Student: The target is a phasin domain-containing protein from Paracoccaceae, and the site is a surface formed by its helices. The binder is an antibody Fv, with its heavy chain (HC) and light chain (LC) each numbered sequentially.

Target: MSFQWDDFIKRVLDGASLLAAQTVKGAVDQARKDTETFLRDTREKLERWTRALAKGDLERDEFELLIAARRSNMKMHALQAAGVTQNSLERFRSGLISLLIDSAFDVVS

Starting design: VH: EVQLVESGGGLVQPGGSLRLSCAASGFTIRSSVISWVRQAPGKGLEWVASIVLLFGLTDYADSVKGRFTISADTSKNTAYLQMNSLRAEDTAVYYCARGKIHNPALDLWGQGTLVTVSS VL: DIQMTQSPSSLSASVGDRVTITCRASQDIYKYLAWYQQKPGKAPKLLIYSADSLQSGVPSRFSGSGSGTDFTLTISSLQPEDFATYYCQQNLDLALTFGQGTKVEIK

Folding the sequences together gives this model.
């Protein structure tokens, strides 16, 4: 099964919209923008790691660690400008990490 | 085959408790939106509770907050609705339904289980 | 919670009629709206998701439109099997609230 970046992005953005509606209420558009920014900025790494996962060159636990380490790269400038609390930002980042991992596993299956 | 099967409905007295189960097959509930929706006799659909295990998120209708708890067990691929302090107005057919996180419209429904709260 | 208001609450129509049902959300839900059909004694069935996308296996006489707060379900030529109750539902968040329903009856 070939990796489709556009399908991966769509899955992540739609899932992020649901996550944002619960964790950063009233700032769903800002959450989508911040997610798009992160995906664009991290694309080369995400594609490389997801291909390695699909080939068996990267174990599931190793992939999860690599994605979790991207937490600091989730700058969330639009959400911060919207006045979202730090607790809500942390919940959104954590959910986004889980969503990225799940979406990658779905598309490589 | 992809399906949801509810169980655990029955007759219970006011103030009693009941636990509903929603067993999923053909997909994993971890990355799904699992919802309970009820329908009182002759009435419309009423959303009751939702869970998304992937995000660790739940939400409840105001009418059941503090009395009902939605949960799930990924090892059994089963969601639960614990119903406490039951009232006559909780009498309904309870449906379990699934949406996808990237498309949360409820595209899969169980057959429903009847809960009757009566003295 | 986001309130969903359907109109009308019931209608009578003949086979072949064009039927229009409306749904209004209490706040902007973008295109996160679904339509369901329910026949007596049966679980609801998804017809339309994302406001205007037809679910697999649903006849093309069903269509949805709208975004924001105002949404419409249209049945272009009513068939005998379309006599049922129809519900809209927002799915912007986890509080998947439904409209009160519209019963479509044979005239």

How do they meet?

Tutor: All structures and effects on binding here come from a prediction model, not from laboratory measurement. In CDR-H2, HC L54 rests on target S98, L99 and D102, HC F55 on target L19, G95 and L99, and HC L57 on target Q22. In CDR-H3, HC I101 and H102 meet target G15 and R11, respectively. LC L94 lies against target L18 and Q22. HC R30 forms a salt bridge with target D102, while LC Y30 and Y32 hydrogen-bond to target D29 and S17, respectively.

Student: What does HC R30→L + HC L57→W do? It replaces the CDR-H1 partner of target D102 and the leucine on target Q22.

Tutor: Predicted binding is far weaker, and no reliable pose emerges. Leucine cannot form the salt bridge, and tryptophan may be too bulky, but their effects cannot be separated.

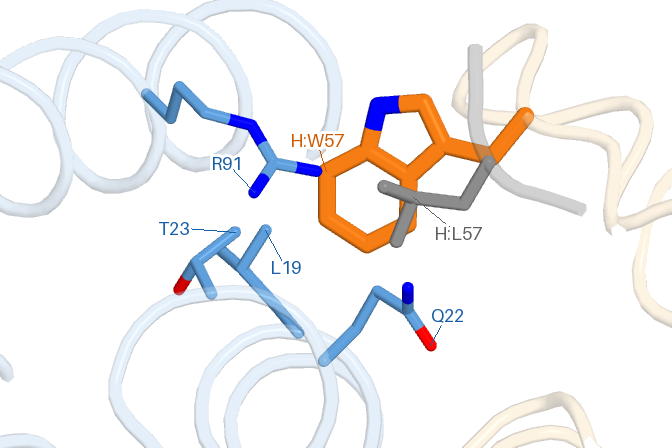
HC L57→W beside target L19, Q22, T23 and R91, with the old side chain gray, the new one orange and target residues blue. These views use one predicted model apiece and draw its polar contacts as dashes; the description keeps to bonds found in a majority of the models.

Student: Back on the starting design, what about LC L92→F? That CDR-L3 leucine only grazes target L18 and A21.

Tutor: Predicted binding is stronger, making this the best design so far. LC F92 settles against target A21 and V28, probably because its larger ring reaches a hydrophobic patch that leucine hardly covers. Elsewhere, hydrogen bonds appear from HC H102 to target R11 and from LC Y32 to target D14, while HC I101 loosens from target G15.

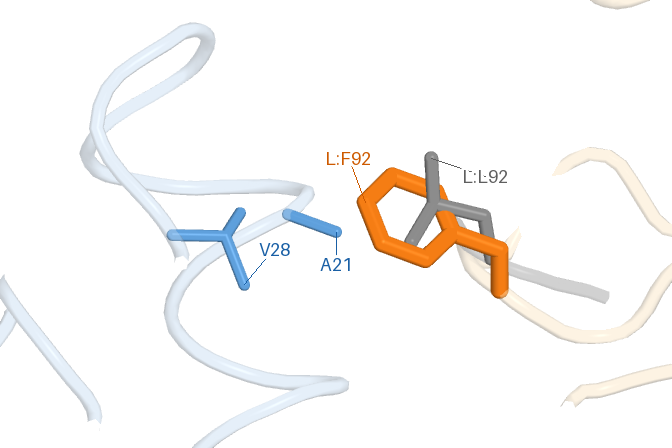
LC L92→F with target A21 and V28.

Student: Building on that, how does HC V33→A + LC D93→N fare? The CDR-H1 valine brushes target L18, and the CDR-L3 aspartate skims target L18, A21 and Q22.

Tutor: The pair weakens predicted binding. HC A33 has no consistent contact, while LC N93 keeps the same light ones. Either the lost bulk or the lost charge could matter.

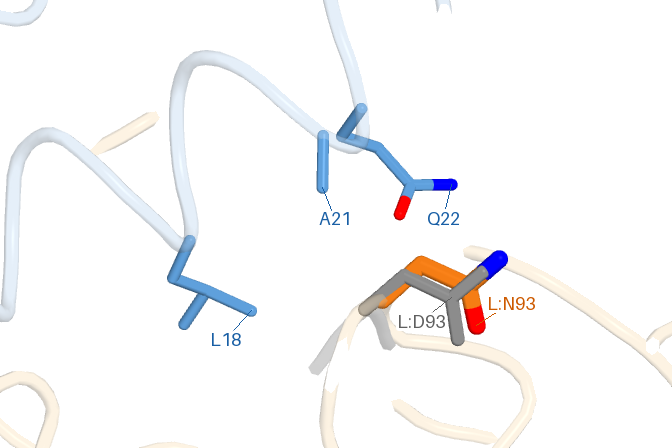
LC D93→N with target L18, A21 and Q22.

Student: And LC F92→E + LC L94→F? In CDR-L3, the phenylalanine covers target A21 and V28, and the leucine covers target L18 and Q22.

Tutor: Binding is predicted to be much weaker, with no dependable placement of the antibody. A carboxylate probably suits the nonpolar patch poorly, and a ring may fit badly at LC 94. This design alone cannot divide the blame.

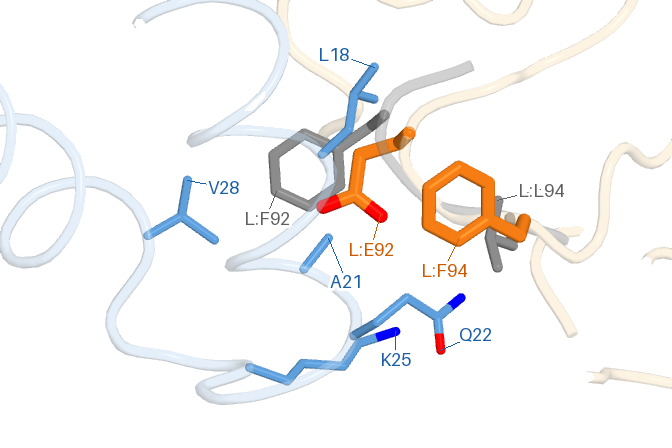
LC F92→E + LC L94→F with target L18, A21, Q22, K25 and V28.

Student: What about HC F55→L + HC D59→R in CDR-H2? The ring lies on target L19, G95 and L99, and the aspartate just reaches target Q22.

Tutor: Predicted binding is weaker. HC L55 keeps the same partners and HC R59 hydrogen-bonds to target Q22. However, two features of the best design so far disappear: the hydrogen bond from HC S31 to target D102, and the contact of HC L57 with target T23. Leucine may fill the space over the glycine less fully, though the arginine could also be responsible.

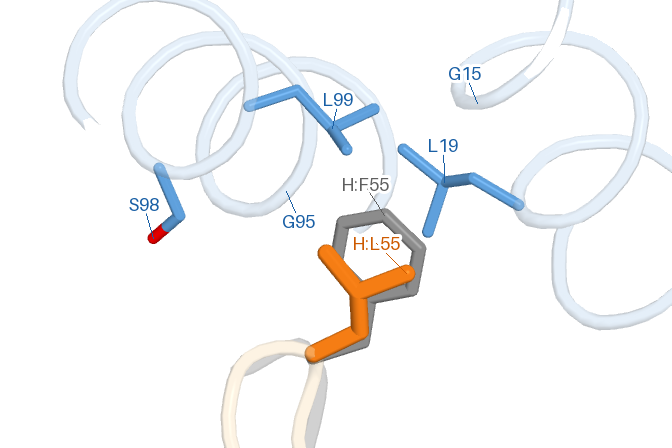
HC F55→L with target G15, L19, G95, S98 and L99.

Student: HC T28, in CDR-H1, makes no lasting contact. What happens with HC T28→S?

Tutor: Predicted binding is essentially unchanged, so threonine stays. Serine does not engage the target either, suggesting that the missing methyl group matters little.

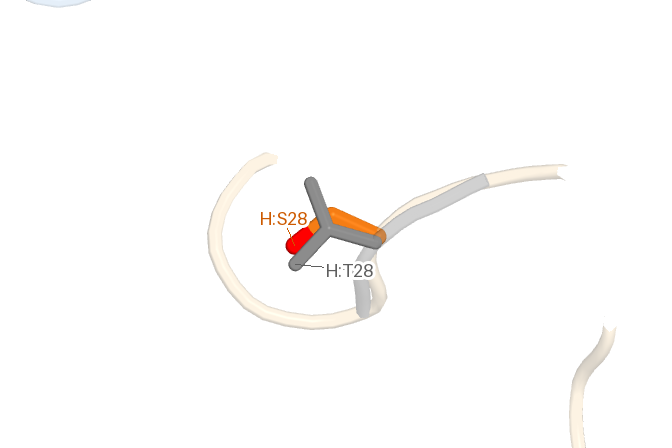
HC T28→S, with no target residue near enough to draw.

Student: How about HC L54→D, where the CDR-H2 leucine now sits against target S98 and D102?

Tutor: That makes predicted binding far weaker and leaves the pose uncertain. Aspartate removes nonpolar surface and would put a negative charge beside target D102, so repulsion is a likely cause.

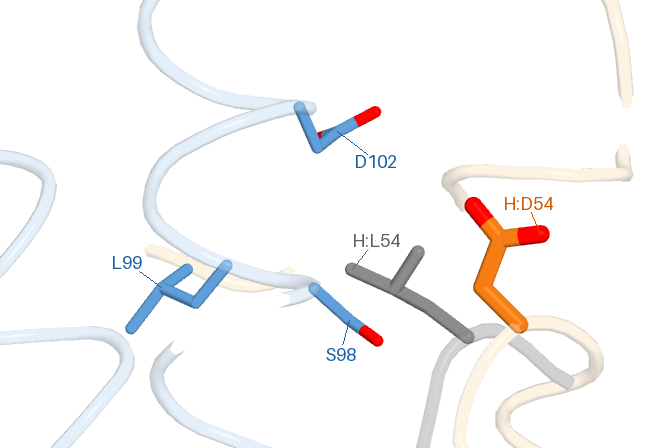
HC L54→D laid onto the earlier design's pose, with target S98, L99 and D102.

Student: In the same loop, HC L57 leans on target Q22 and T23. What does HC L57→P give?

Tutor: Much weaker predicted binding, without a trustworthy pose. Proline lacks leucine's reach and restricts the backbone, so it may disturb both the packing and the loop's shape.

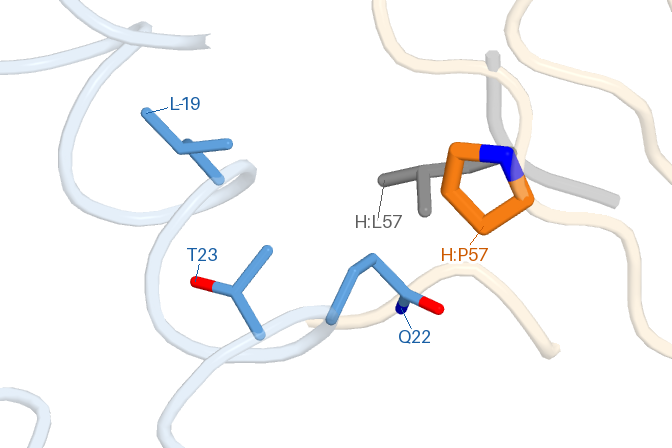
HC L57→P with target L19, Q22 and T23.

Student: And HC L57→G + LC A95→V? That changes the same leucine and a CDR-L3 alanine that grazes target Q22.

Tutor: Here too, predicted binding is far weaker. HC G57 scarcely reaches target Q22, and LC V95 has no stable contact. HC F55 picks up target L18, but LC F92 leaves target A21 and HC S31 loses its bond to target D102. Removing the leucine side chain plausibly loosens the interface, although the valine may contribute.

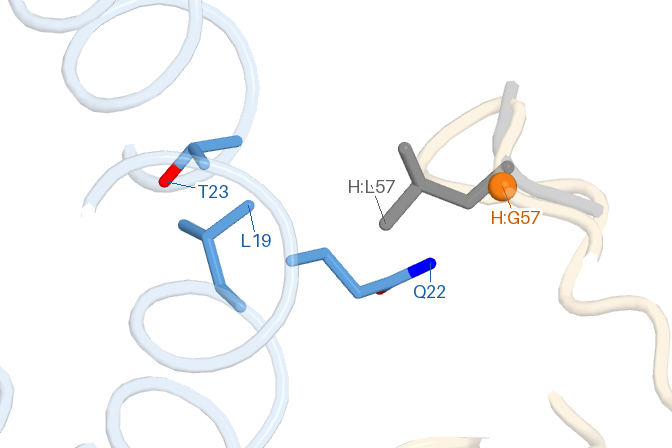
HC L57→G with target L19, Q22 and T23.

Student: What does LC L94→F do by itself, at the leucine touching target L18 and Q22?

Tutor: Predicted binding weakens sharply. The ring meets the same residues, but HC S31, F55 and L57 lose their contacts with target D102, L99 and T23, respectively. Its bulk may shift the whole antibody. This edit could therefore account for the earlier loss alongside LC F92→E, whose own effect remains unknown.

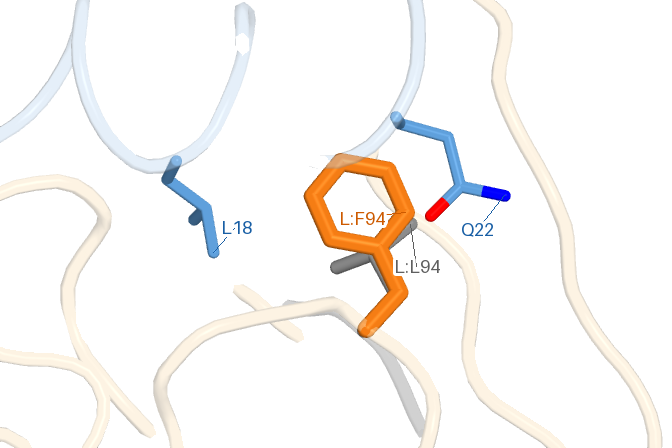
LC L94→F with target L18 and Q22.

Student: And LC L94→P, at that same contact?

Tutor: The prediction is far weaker binding, with no settled pose. Proline probably covers target L18 poorly and may bend CDR-L3.

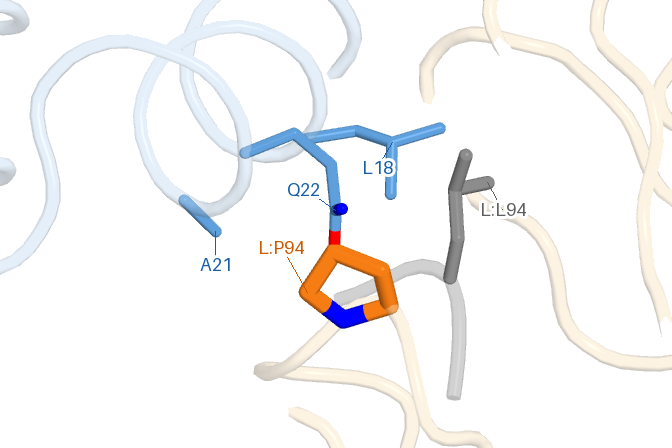
LC L94→P laid onto the earlier design's pose, with target L18, A21 and Q22.

Student: What about LC L94→I, again facing target L18 and Q22?

Tutor: Predicted binding is stronger, and the edit joins LC F92 in the best design so far. Isoleucine touches the same two residues, while HC L57 loses target T23, so the contacts do not explain the gain. Branching nearer the backbone may give a better fit at the same size.

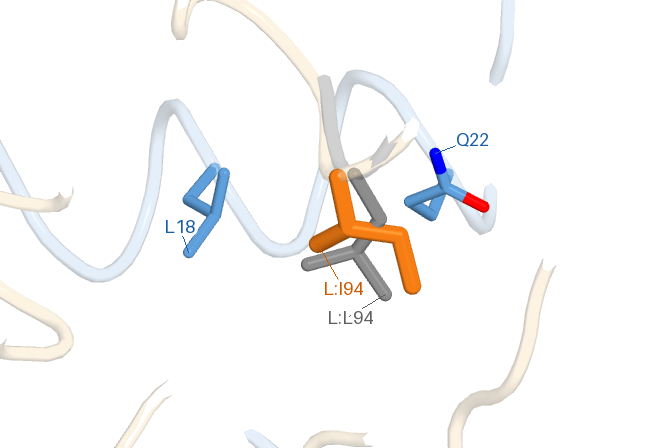
LC L94→I with target L18 and Q22.

Student: HC L57 now rests on just target Q22. How does HC L57→S fare?

Tutor: It leaves predicted binding much weaker and the complex poorly defined. Small, polar serine presumably cannot replace leucine's packing. Even a polar residue like glutamine has methylene groups for a nonpolar neighbor to lie against.

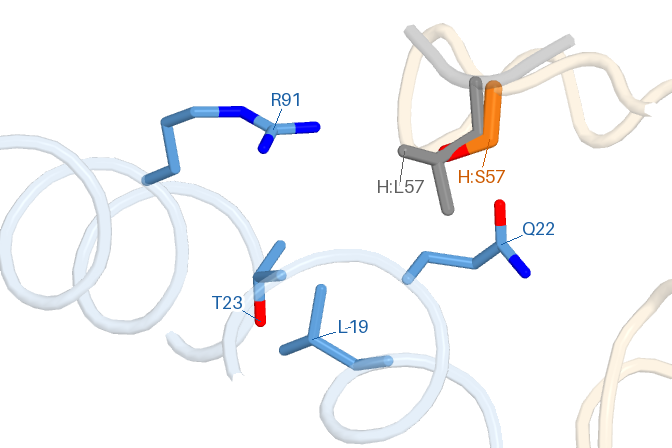
HC L57→S with target L19, Q22, T23 and R91.

Student: And HC L57→Y, replacing that same leucine on target Q22?

Tutor: Predicted binding is far weaker, even though tyrosine lies against both target Q22 and T23. The contacts offer no explanation. Since smaller and larger replacements both fare badly, this position seems to need leucine's particular shape.

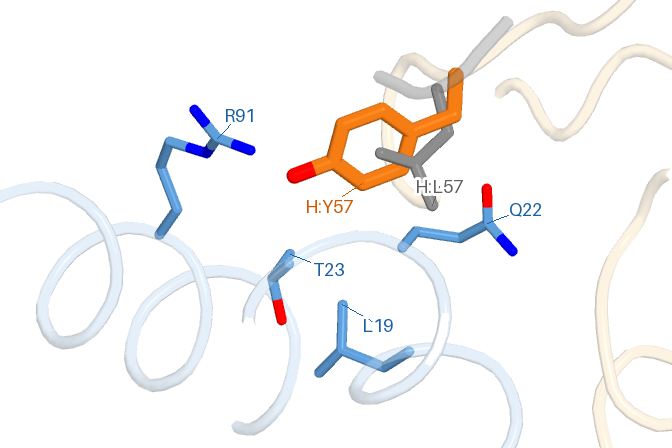
HC L57→Y with target L19, Q22, T23 and R91.

Student: What comes of HC I101→V + LC Y32→K? The CDR-H3 isoleucine skims target D14, G15, L18 and L99. The CDR-L1 tyrosine hydrogen-bonds to target D14 and S17 and presses against the latter.

Tutor: Together they give stronger predicted binding, and both enter the best design so far. HC V101 keeps the light contacts, while LC K32 only brushes target D14. HC L54 regains target L99, and HC S31 loses its bond to target D102. Lysine may be attracted to the nearby aspartate, or valine may let the heavy chain settle better, but neither edit can be credited alone.

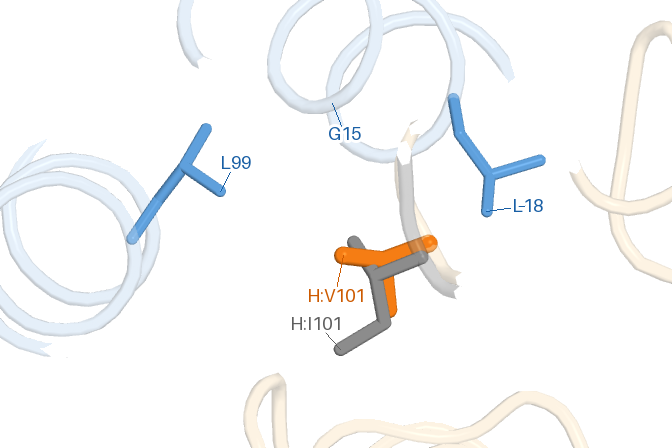
HC I101→V with target G15, L18 and L99.

Student: From there, what about HC R30→Y + HC S31→T in CDR-H1? By now the arginine has no persistent contact, and the serine just grazes target D102.

Tutor: Binding is predicted to be weaker. HC Y30 does not engage the target, and HC T31 presses on target D102 while HC L54 loses target L99. The added methyl group might displace more useful packing, or losing a positive charge near target D102 might be the cost.

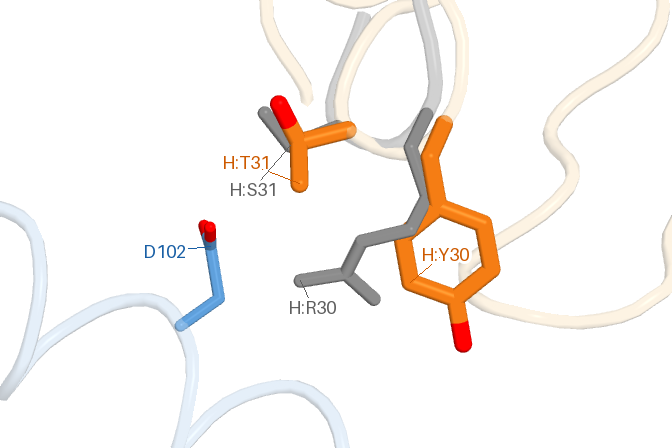
HC R30→Y + HC S31→T with target D102.

Student: And HC R30→Y + LC I94→T? Besides that arginine, it changes the isoleucine that covers target L18 and Q22 and hydrogen-bonds to the latter through the backbone.

Tutor: Predicted binding comes out weaker. LC T94 keeps target L18 and a hydrogen bond to target Q22, but no longer packs against that glutamine. LC Y30 gains contact with target R32, and LC K32 forms a salt bridge with target D14. Lost nonpolar packing may outweigh these additions, though HC R30→Y occurs in both of these weaker designs and could be responsible.

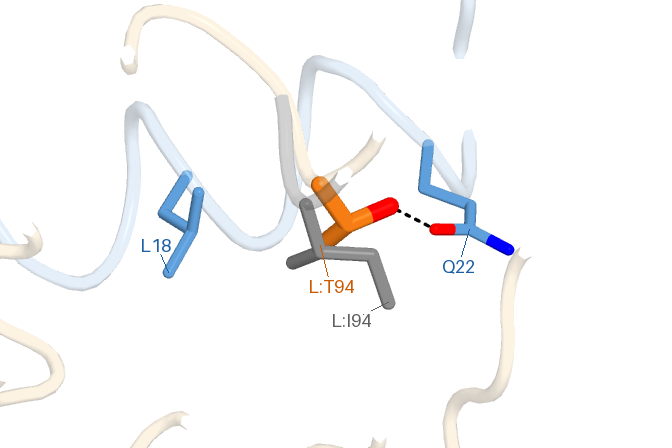
LC I94→T with target L18 and Q22.

Student: What does LC F92→Y do to the ring on target A21 and V28?

Tutor: Predicted binding stays about level, so phenylalanine is kept. Tyrosine holds target A21 but not V28, suggesting that the ring matters most and the hydroxyl brings no net benefit.

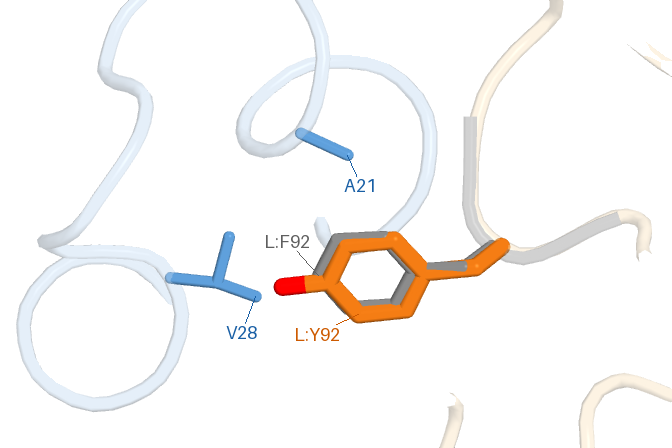
LC F92→Y with target A21 and V28.

Student: Which design is best overall?

Tutor: The one carrying HC I101→V + LC Y32→K + LC L92→F + LC L94→I. Its predicted binding is far stronger than the starting design's, and its interface is modelled with confidence.

Final design: VH: EVQLVESGGGLVQPGGSLRLSCAASGFTIRSSVISWVRQAPGKGLEWVASIVLLFGLTDYADSVKGRFTISADTSKNTAYLQMNSLRAEDTAVYYCARGKVHNPALDLWGQGTLVTVSS VL: DIQMTQSPSSLSASVGDRVTITCRASQDIYKKLAWYQQKPGKAPKLLIYSADSLQSGVPSRFSGSGSGTDFTLTISSLQPEDFATYYCQQNFDIALTFGQGTKVEIK

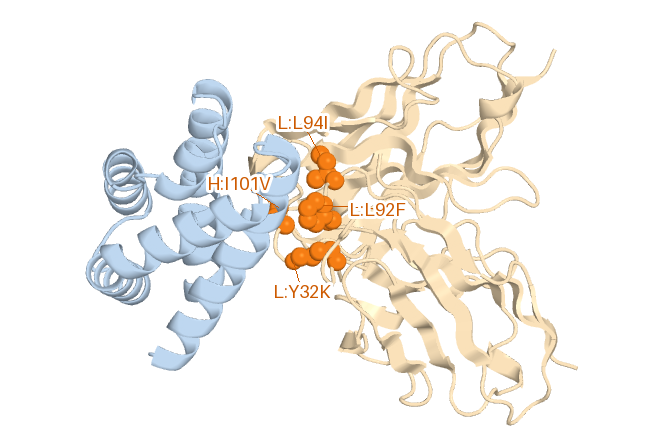
The whole final complex, with the target pale blue, the binder pale orange and side chains that differ from the start as orange spheres.

Student: So what does this target want from a binder?

Tutor: The predictions favor closely fitted nonpolar side chains along its helices. In CDR-L3, that means an aromatic ring at LC 92, facing target A21 and V28, and isoleucine at LC 94, on target L18 and Q22. In CDR-H2, they favor keeping HC L54 on target S98, L99 and D102, HC L57 on target Q22, and probably HC F55 over target L19, G95 and L99.

HC P104 adds packing on target L18, and hydrogen bonds run from HC D59, HC H102 and LC Y30 to target Q22, R11 and D29, respectively, though no design isolates their value. HC V101 and LC K32 are favored as a pair.

The predictions argue against a negative charge at HC 54, a small residue at HC 57, and proline or an aromatic ring at HC 57 or LC 94. They also caution against trading well-fitted packing for an extra hydrogen bond or salt bridge.